Nanobody designs against NEDD8

The binder, a nanobody, covers the exposed face of the beta sheet of the ubiquitin-like protein NEDD8, along with the neighbouring loops and the C-terminal tail of this sequence. All structures and binding changes here are computed by a model, not measured.

Target sequence: MLIKVKTLTGKEIEIDIEPTDKVDRIKERVEEKEGIPPQQQRLIFSGKQMNDDKTAADYKVQGGSVLHLVLALRGGDSILTPCV

Starting binder sequence: QVQLQESGGGLVQAGGSLTLSCAVSGLTSGLFLIGWFRQAPGKEREFVAAIEVYFGETYYTDSVKGRFTISRDNAKNTVFLQMNSLKPEDTAVYYCAAAKITEDMDYDRAGDYDYWGQGTQVTVSS

Here is the predicted structure of the unmutated complex.
């Protein structure tokens, strides 16, 4: 199924995944397109951070779903300052 | 320290409109949800709407879809709830709440929100 990954700059990339794909596999496909190592990626969907060991189906990701990509600097934590 | 202050509540006739505001201060680094919950007398606090403040993704309970719109104004550090086509059953105290996004939270679960405002009364007359 085709899904979109939206970055902080508003860039959207499209990736083809299976419902049984783990989140760590999804991050590898993002790396193939954007060059960002999976350990620097945080994926957000339905108001929660996605866990690497869960599947797309565990989060009810469907064709046309939009995942949000946040970059984590050293230590895995986000450094984003909220806009609000 | 995160602080939330609601405003804009009041008395309105059925079919009318009202805009609630939530002034937000003290958010730390990270991704946050700002949510609106409501509580009518004798009932549990229920989810109304939420917004993820960085990407702008929005979520609504079914009973308000198409009538309510949550939005934000980055310049004012304020989240708004535009309420249209109001019904008497919308009468409640409306609370603004904030939560840091984690792997274990649900956006519609009041218990997952860490910070709460004091509430603003909305009364819809028939």
């Amino acid at each position: 199924m085709l899904i979109k990954v939206k970055t902080l700059t508003g860039k959207e990339i499209e990736i083809d995944i299976e419902p049984t794909d783990k989140v760590d596999r999804i991050k590898e496909r993002v790396e193939e397109k954007e060059g960002i190592p999976p350990q620097q990626q945080r994926l957000i969907f339905s108001g929660k951070q996605m866990n690497d060991d869960k599947t797309a189906a565990d989060y009810k990701v469907q064709g046309g779903s939009v995942l949000h990509l946040v970059l984590a600097l050293r230590g895995g934590d986000s450094i984003l300052t909220p806009c609000v | 320290q995160v602080q939330l202050q609601e405003s804009g509540g009041g008395l309105v006739q059925a079919g009318g409109s009202l805009t609630l505001s939530c002034a937000v201060s003290g958010l730390t680094s990270g991704l946050f949800l700002i949510g609106w919950f409501r509580q009518a007398p004798g009932k549990e606090r229920e989810f109304v709407a939420a917004i993820e403040v960085y990407f702008g993704e929005t979520y609504y309970t079914d009973s308000v879809k198409g009538r309510f719109t949550i939005s934000r104004d980055n310049a004012k550090n304020t989240v708004f709830l535009q309420m249209n086509s109001l019904k008497p059953e919308d009468t409640a105290v409306y609370y603004c709440a904030a939560a840091k996004i984690t792997e274990d939270m649900d956006y519609d679960r009041a218990g997952d929100y860490d910070y709460w405002g004091q509430g603003t009364q909305v009364t819809v007359s028939s």

Numbering is sequential along each chain, without an antibody scheme. Each design is made from the template, the best sequence so far, and compared with it.

Design 1. If L to Q at position 33 and E to N at position 103 are introduced, the prediction for binding is a large impairment. In the template, CDR1 residue L33 only grazes target G47, while CDR3 residue E103 rests on target Q49 and N51 and hydrogen bonds to N51. The variant cannot be placed reliably, so its contacts offer no explanation. The starting sequence remains the template.

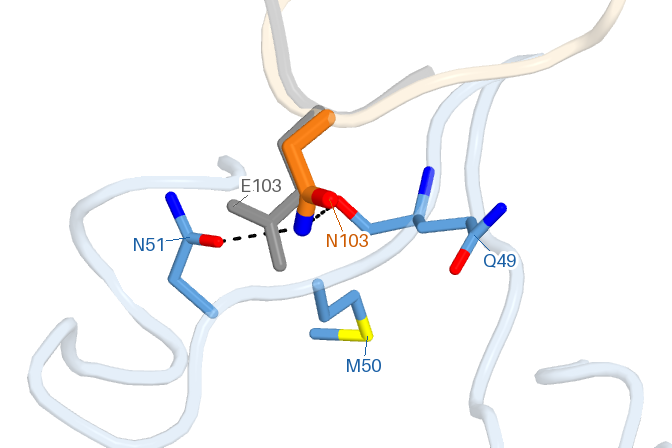
E to N at position 103 near target Q49, M50 and N51, with the old side chain gray, the new one orange and target residues blue. In every panel, a dashed line is a polar contact in that particular model; some don't hold up in repeat predictions, and the text doesn't count them.

Design 2. Y to V at position 54 with F to W at position 55, both in CDR2, yields a binder predicted to grip less firmly than the template. Y54 touches target L8, L80 and C83, whereas valine reaches only L80. Tryptophan adds target K6 and T7 to the L8, H68 and V70 that F55 covers. Binder L27, G30 and N77 also lose their hold on the tail. Neither edit is kept.

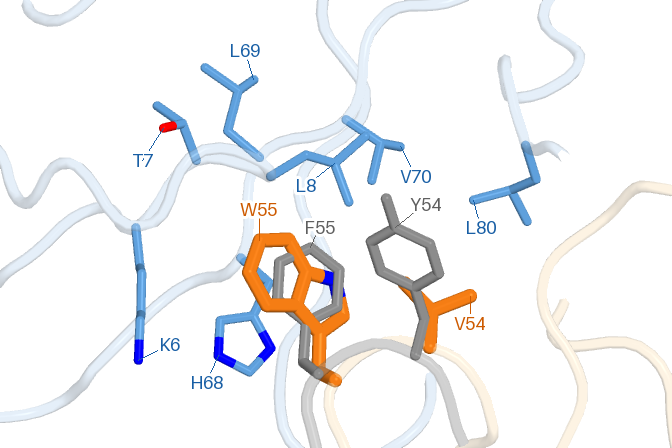
Y to V at position 54 and F to W at position 55, with target K6, T7, L8, H68, V70 and L80.

Design 3. For the variant with Y to Q at position 54 and E to L at position 103, predicted affinity declines. Leucine cannot make the side-chain hydrogen bond from E103 to target N51, and glutamine lacks the ring that Y54 lays against target L8. With no dependable pose, these remain only possible causes. The template stands.

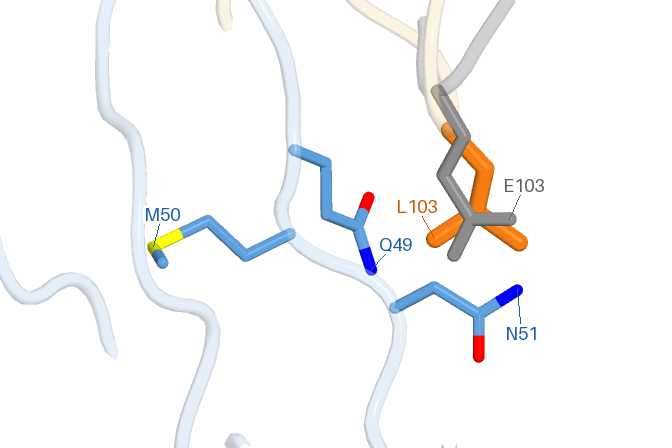
E to L at position 103, beside target Q49, M50 and N51.

Design 4. The sequence containing Y to D at position 54 and Y to W at position 59 is predicted to bind more tightly. D54 gives up target L80 and C83 and just brushes L8. W59, also in CDR2, covers target S46 and G47 as tyrosine does, but without the hydrogen bond to the G47 backbone. The tail contacts lost in design 2 disappear here too, so they seem dispensable. The contacts do not explain the gain, though a broader ring may suit the exposed turn at target G47. This becomes the template.

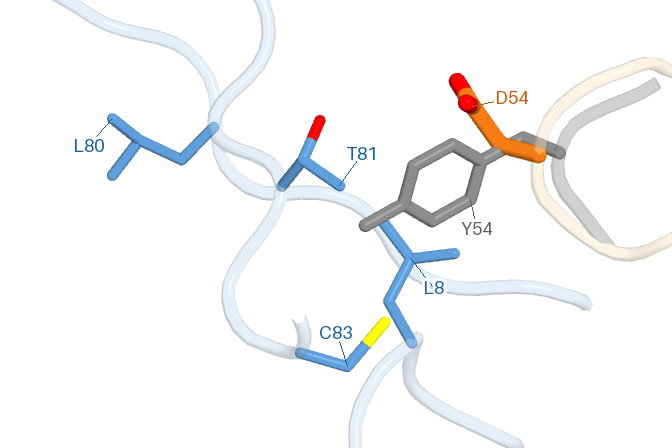
Y to D at position 54, near target L8, L80, T81 and C83.

Design 5. With L to N at position 31 and F to M at position 55, the modelled binder is likely far looser than the template. L31 in CDR1 lies on target I44 and V70, and F55 on target T7, L8, H68 and V70. No trustworthy pose emerges for the variant. A polar amide and a flexible chain plausibly cover this hydrophobic patch less well than leucine and an aromatic ring. Both edits are dropped.

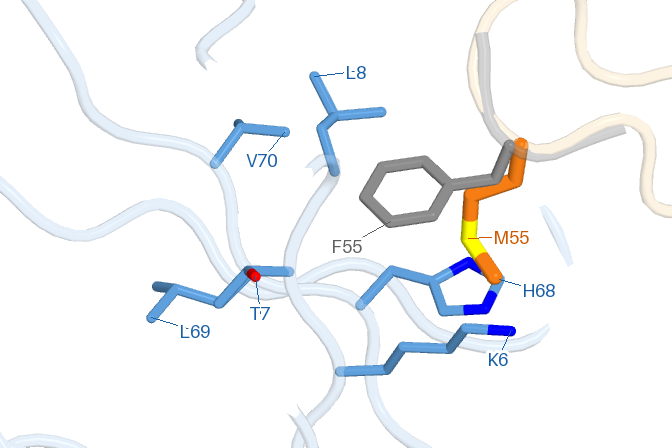
F to M at position 55, laid onto the earlier design's pose, with target T7, L8, H68 and V70.

Design 6. The variant with E to D at position 57 and E to M at position 103 is expected to bind less tightly than the template. In CDR2, the shorter D57 hardly reaches target H68, which E57 lies against. M103 still touches target Q49 and N51 but loses the hydrogen bond to N51. Either loss could matter, and the template is unchanged.

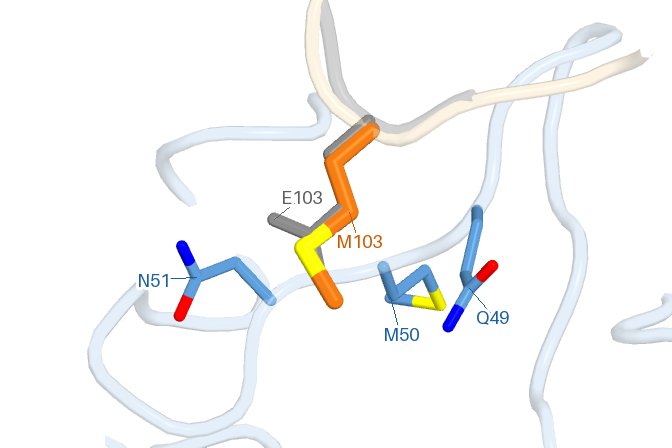
E to M at position 103, next to target Q49, M50 and N51.

Design 7. If L to N at position 33 and T to N at position 102 are introduced, the predicted verdict is improvement. Where leucine only skims target G47, N33 hydrogen bonds to its backbone. Glycine has no side chain to pack against, so a small polar partner makes chemical sense. N102 in CDR3 retains the main-chain hydrogen bond to target Q49, and binder Y107 gains contact with target S46. The new bond is a plausible cause, but the edits are not separated. Both enter the template.

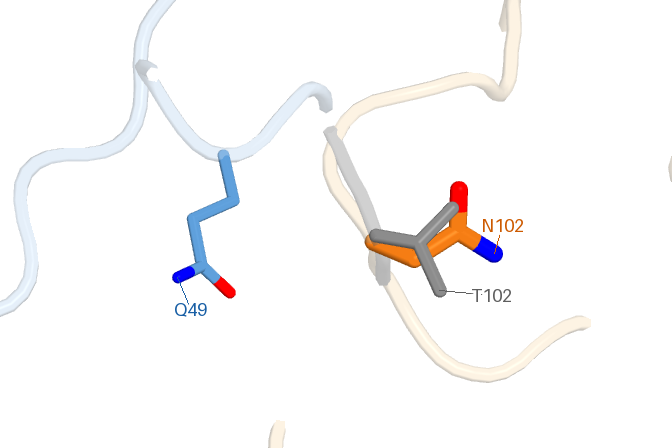
T to N at position 102, beside target Q49.

Design 8. N to T at position 102 with E to L at position 103 yields a binder predicted to hold the target less firmly. The main-chain bond from position 102 to target Q49 survives, but L103 only rests on Q49 and N51, without a hydrogen bond. Binder D104 gains a salt bridge to target K54 and hydrogen bonds to target Q49 and Y59, which apparently do not compensate. The template stays.

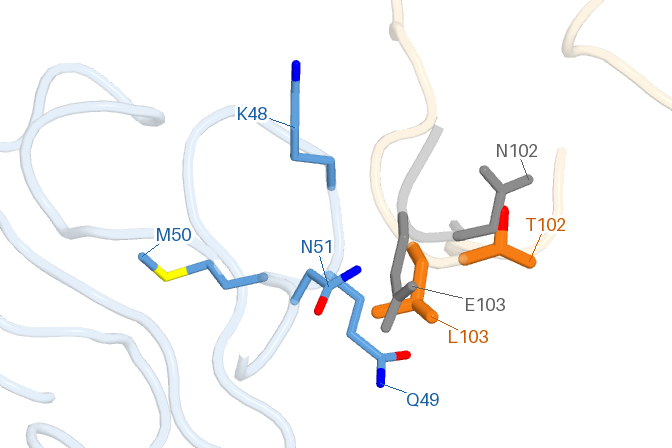
N to T at position 102 and E to L at position 103, with target K48, Q49, M50 and N51.

Design 9. For the variant with N to H at position 33 and D to T at position 54, computed affinity falls. Locally, both look favorable: H33 keeps the bond to target G47 and adds packing, and T54 sits more fully on target L8. However, binder E57 leaves target H68, and binder I101 leaves target I44 and G47. The new side chains may shift the loops at their neighbours' expense. Neither is carried forward.

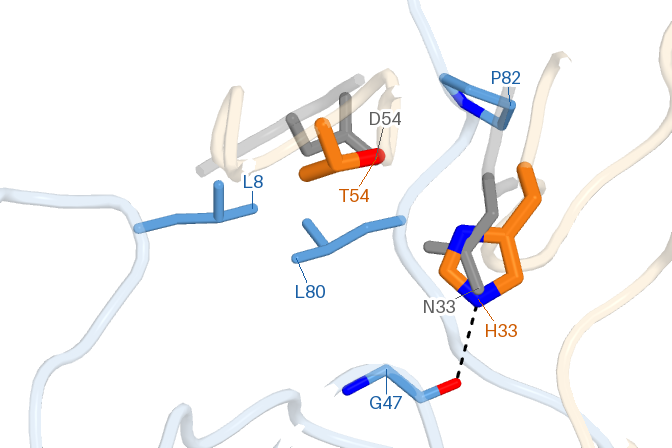
N to H at position 33 and D to T at position 54, with target L8, G47, L80 and P82.

Design 10. The sequence containing I to V at position 101 and N to R at position 102 is predicted to bind with about the same tightness. In CDR3, the smaller V101 keeps target I44 and K48 but loses G47 and Q49. R102 preserves the bond to target Q49, which uses only backbone atoms and so can survive very different side chains. The template is retained.

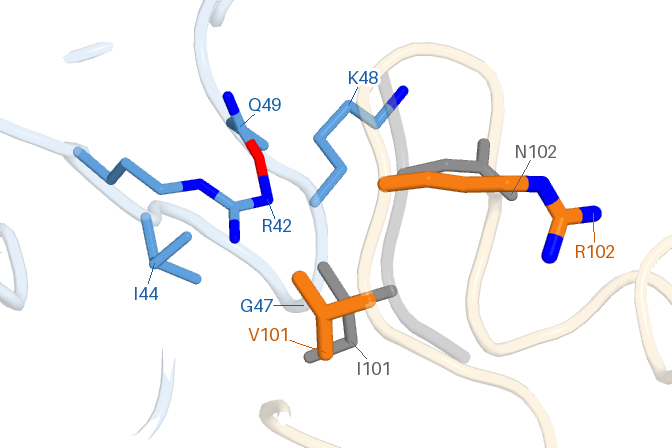
I to V at position 101 and N to R at position 102, with target R42, I44, G47, K48 and Q49.

Design 11. With F to Y at position 32 and A to G at position 99, the modelled binder is likely tighter than the template. F32 in CDR1 has no lasting target contact in this template, while Y32 settles on target P82; aromatic rings often pair well with proline. Position 99 in CDR3 makes no consistent contact either way, though glycine could alter the loop's shape. The credit is unresolved, and the pair joins the template.

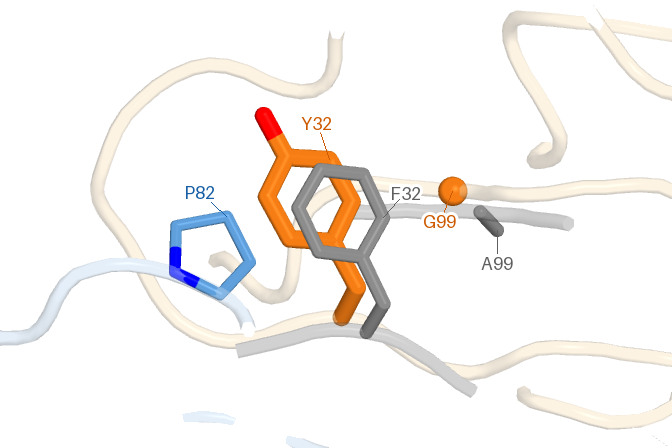
F to Y at position 32 and A to G at position 99, with target P82.

Design 12. The variant with N to L at position 33 and E to Y at position 103 is expected to bind less tightly than the template. L33 forfeits the hydrogen bond to target G47. Y103 spreads over target Q49, M50 and N51 and bonds to Q49 instead of N51. Binder I101 loses target Q49, and binder Y107 loses target S46. The extra coverage seems not to replace these interactions, and the template stands.

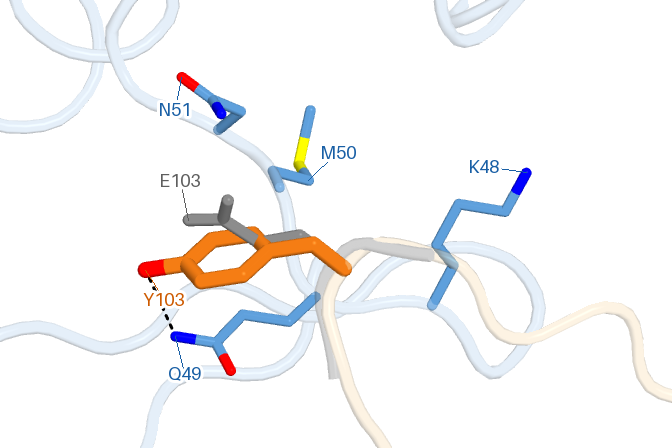
E to Y at position 103, with target K48, Q49, M50 and N51.

Design 13. If G to N at position 30 and F to W at position 55 are introduced, binding is predicted to suffer. G30 in CDR1 lightly touches target L80 and P82, while N30 makes no stable contact. W55 keeps target L8, H68 and V70 but loses T7, and binder E57 comes off target H68. The larger ring may crowd this spot, or CDR1 may need glycine's flexibility. Both edits are set aside.

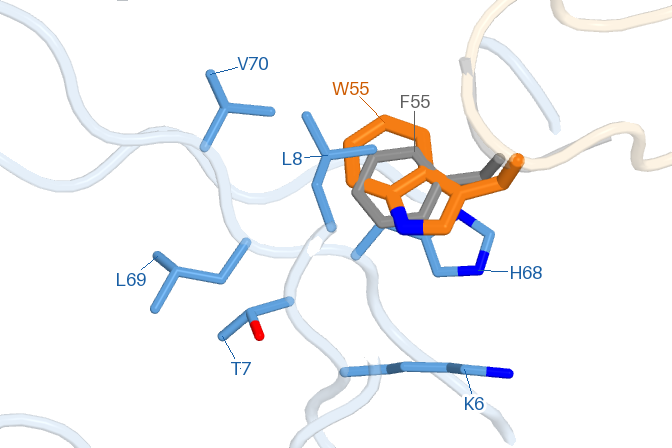
F to W at position 55, with target K6, T7, L8, H68, L69 and V70.

Design 14. S to Y at position 29 with N to D at position 102 yields a binder predicted to grip about as firmly as the template. In CDR1, S29 grazes target T81 and P82, whereas Y29 lies against L80 and T81. D102 keeps the main-chain bond to target Q49. Added packing on the tail brings no net gain in this pairing, so the template stays.

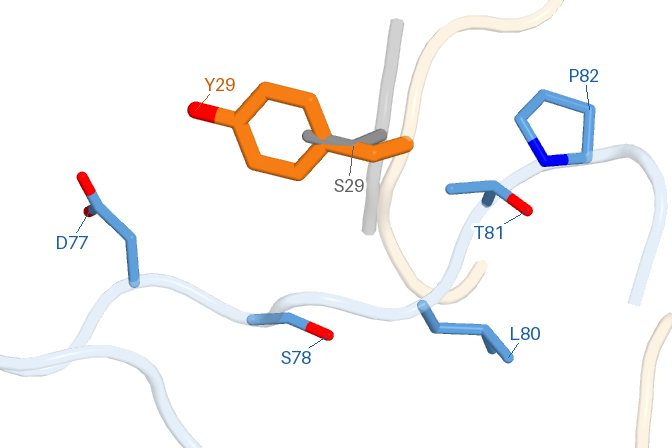
S to Y at position 29, near target L80, T81 and P82.

Design 15. For the variant with G to Y at position 30 and E to W at position 103, predicted affinity drops sharply. Y30 trades the light contacts with target L80 and P82 for equally faint ones with S78 and I79. W103 touches target Q49 and N51 without the hydrogen bond. Bulk in place of glycine may strain CDR1, but the contacts alone do not explain so large a drop. The template is unchanged.

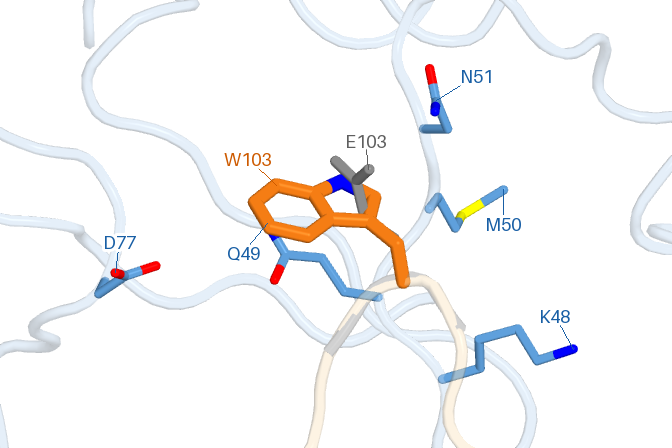
E to W at position 103, with target K48, Q49, M50 and N51.

Design 16. The sequence containing I to L at position 34 and F to W at position 55 is predicted to bind more loosely. L34 in CDR1 loses isoleucine's marginal touch on target V84. W55 adds target L69 to the contacts of F55, yet binder E57 again leaves target H68, and binder I101 loses its backbone hydrogen bond with target R42. Tryptophan may be too large here, though it never appears alone. Neither edit is kept.

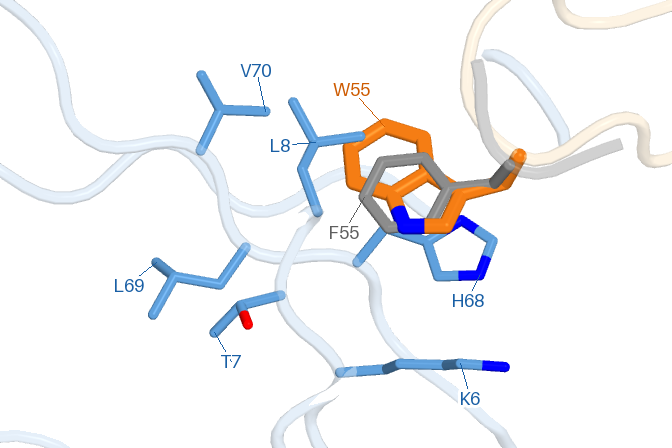
F to W at position 55, beside target T7, L8, H68, L69 and V70.

Design 17. With G to N at position 30 and N to Q at position 33, the modelled binder is likely much looser than the template. N30 again loses the tail contacts. Q33, one carbon longer than asparagine, only brushes target G47 and forms no hydrogen bond, suggesting that reach matters as well as polarity. As in design 12, binder I101 and Y107 lose target Q49 and S46, respectively. The template stays.

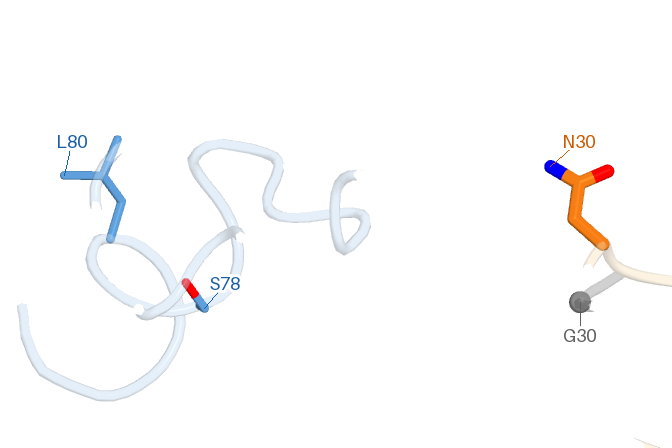
G to N at position 30, near target S78 and L80.

Design 11 is the best overall, with a confidently modelled interface and predicted binding far better than the start. It carries Y32, N33, D54, W59, G99 and N102.

Final binder sequence: QVQLQESGGGLVQAGGSLTLSCAVSGLTSGLYNIGWFRQAPGKEREFVAAIEVDFGETWYTDSVKGRFTISRDNAKNTVFLQMNSLKPEDTAVYYCAAGKINEDMDYDRAGDYDYWGQGTQVTVSS

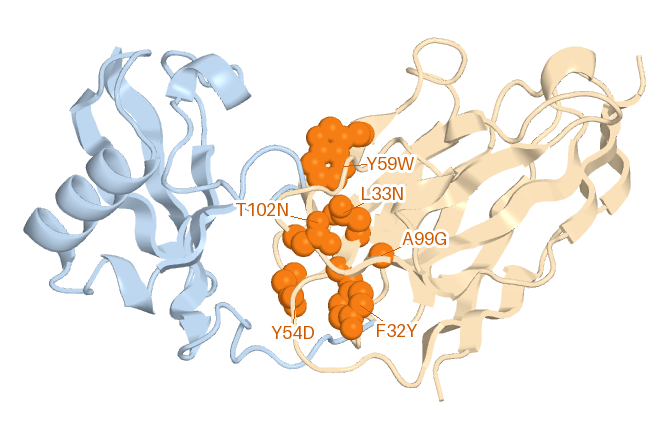
The whole final complex, with the target pale blue, the binder pale orange and the side chains that differ from the start as orange spheres.

Because the edits come in pairs, preferences at single positions are inferences. On the hydrophobic patch of target L8, I44 and V70, the predictions favor nonpolar cover from binder L31, F55 and I101, with binder E57 long enough to reach target H68. Around target S46 to N51, they favor well-placed polar groups: binder N33 bonding to the G47 backbone, D106 pairing with K48, and E103 bonding to N51, with binder W59 and Y107 lying against the turn. Position 102 binds through its backbone and appears tolerant, as does position 29. Toward the tail, the favored design has binder Y32 on target P82 and a small D54 beside target L8.

The predictions disfavor every design that replaces binder G30, F55 or E103, or swaps N33 for leucine, histidine or glutamine. They also caution against adding bulk simply to touch more of the target, since local gains often come with lost hydrogen bonds or displaced neighbours.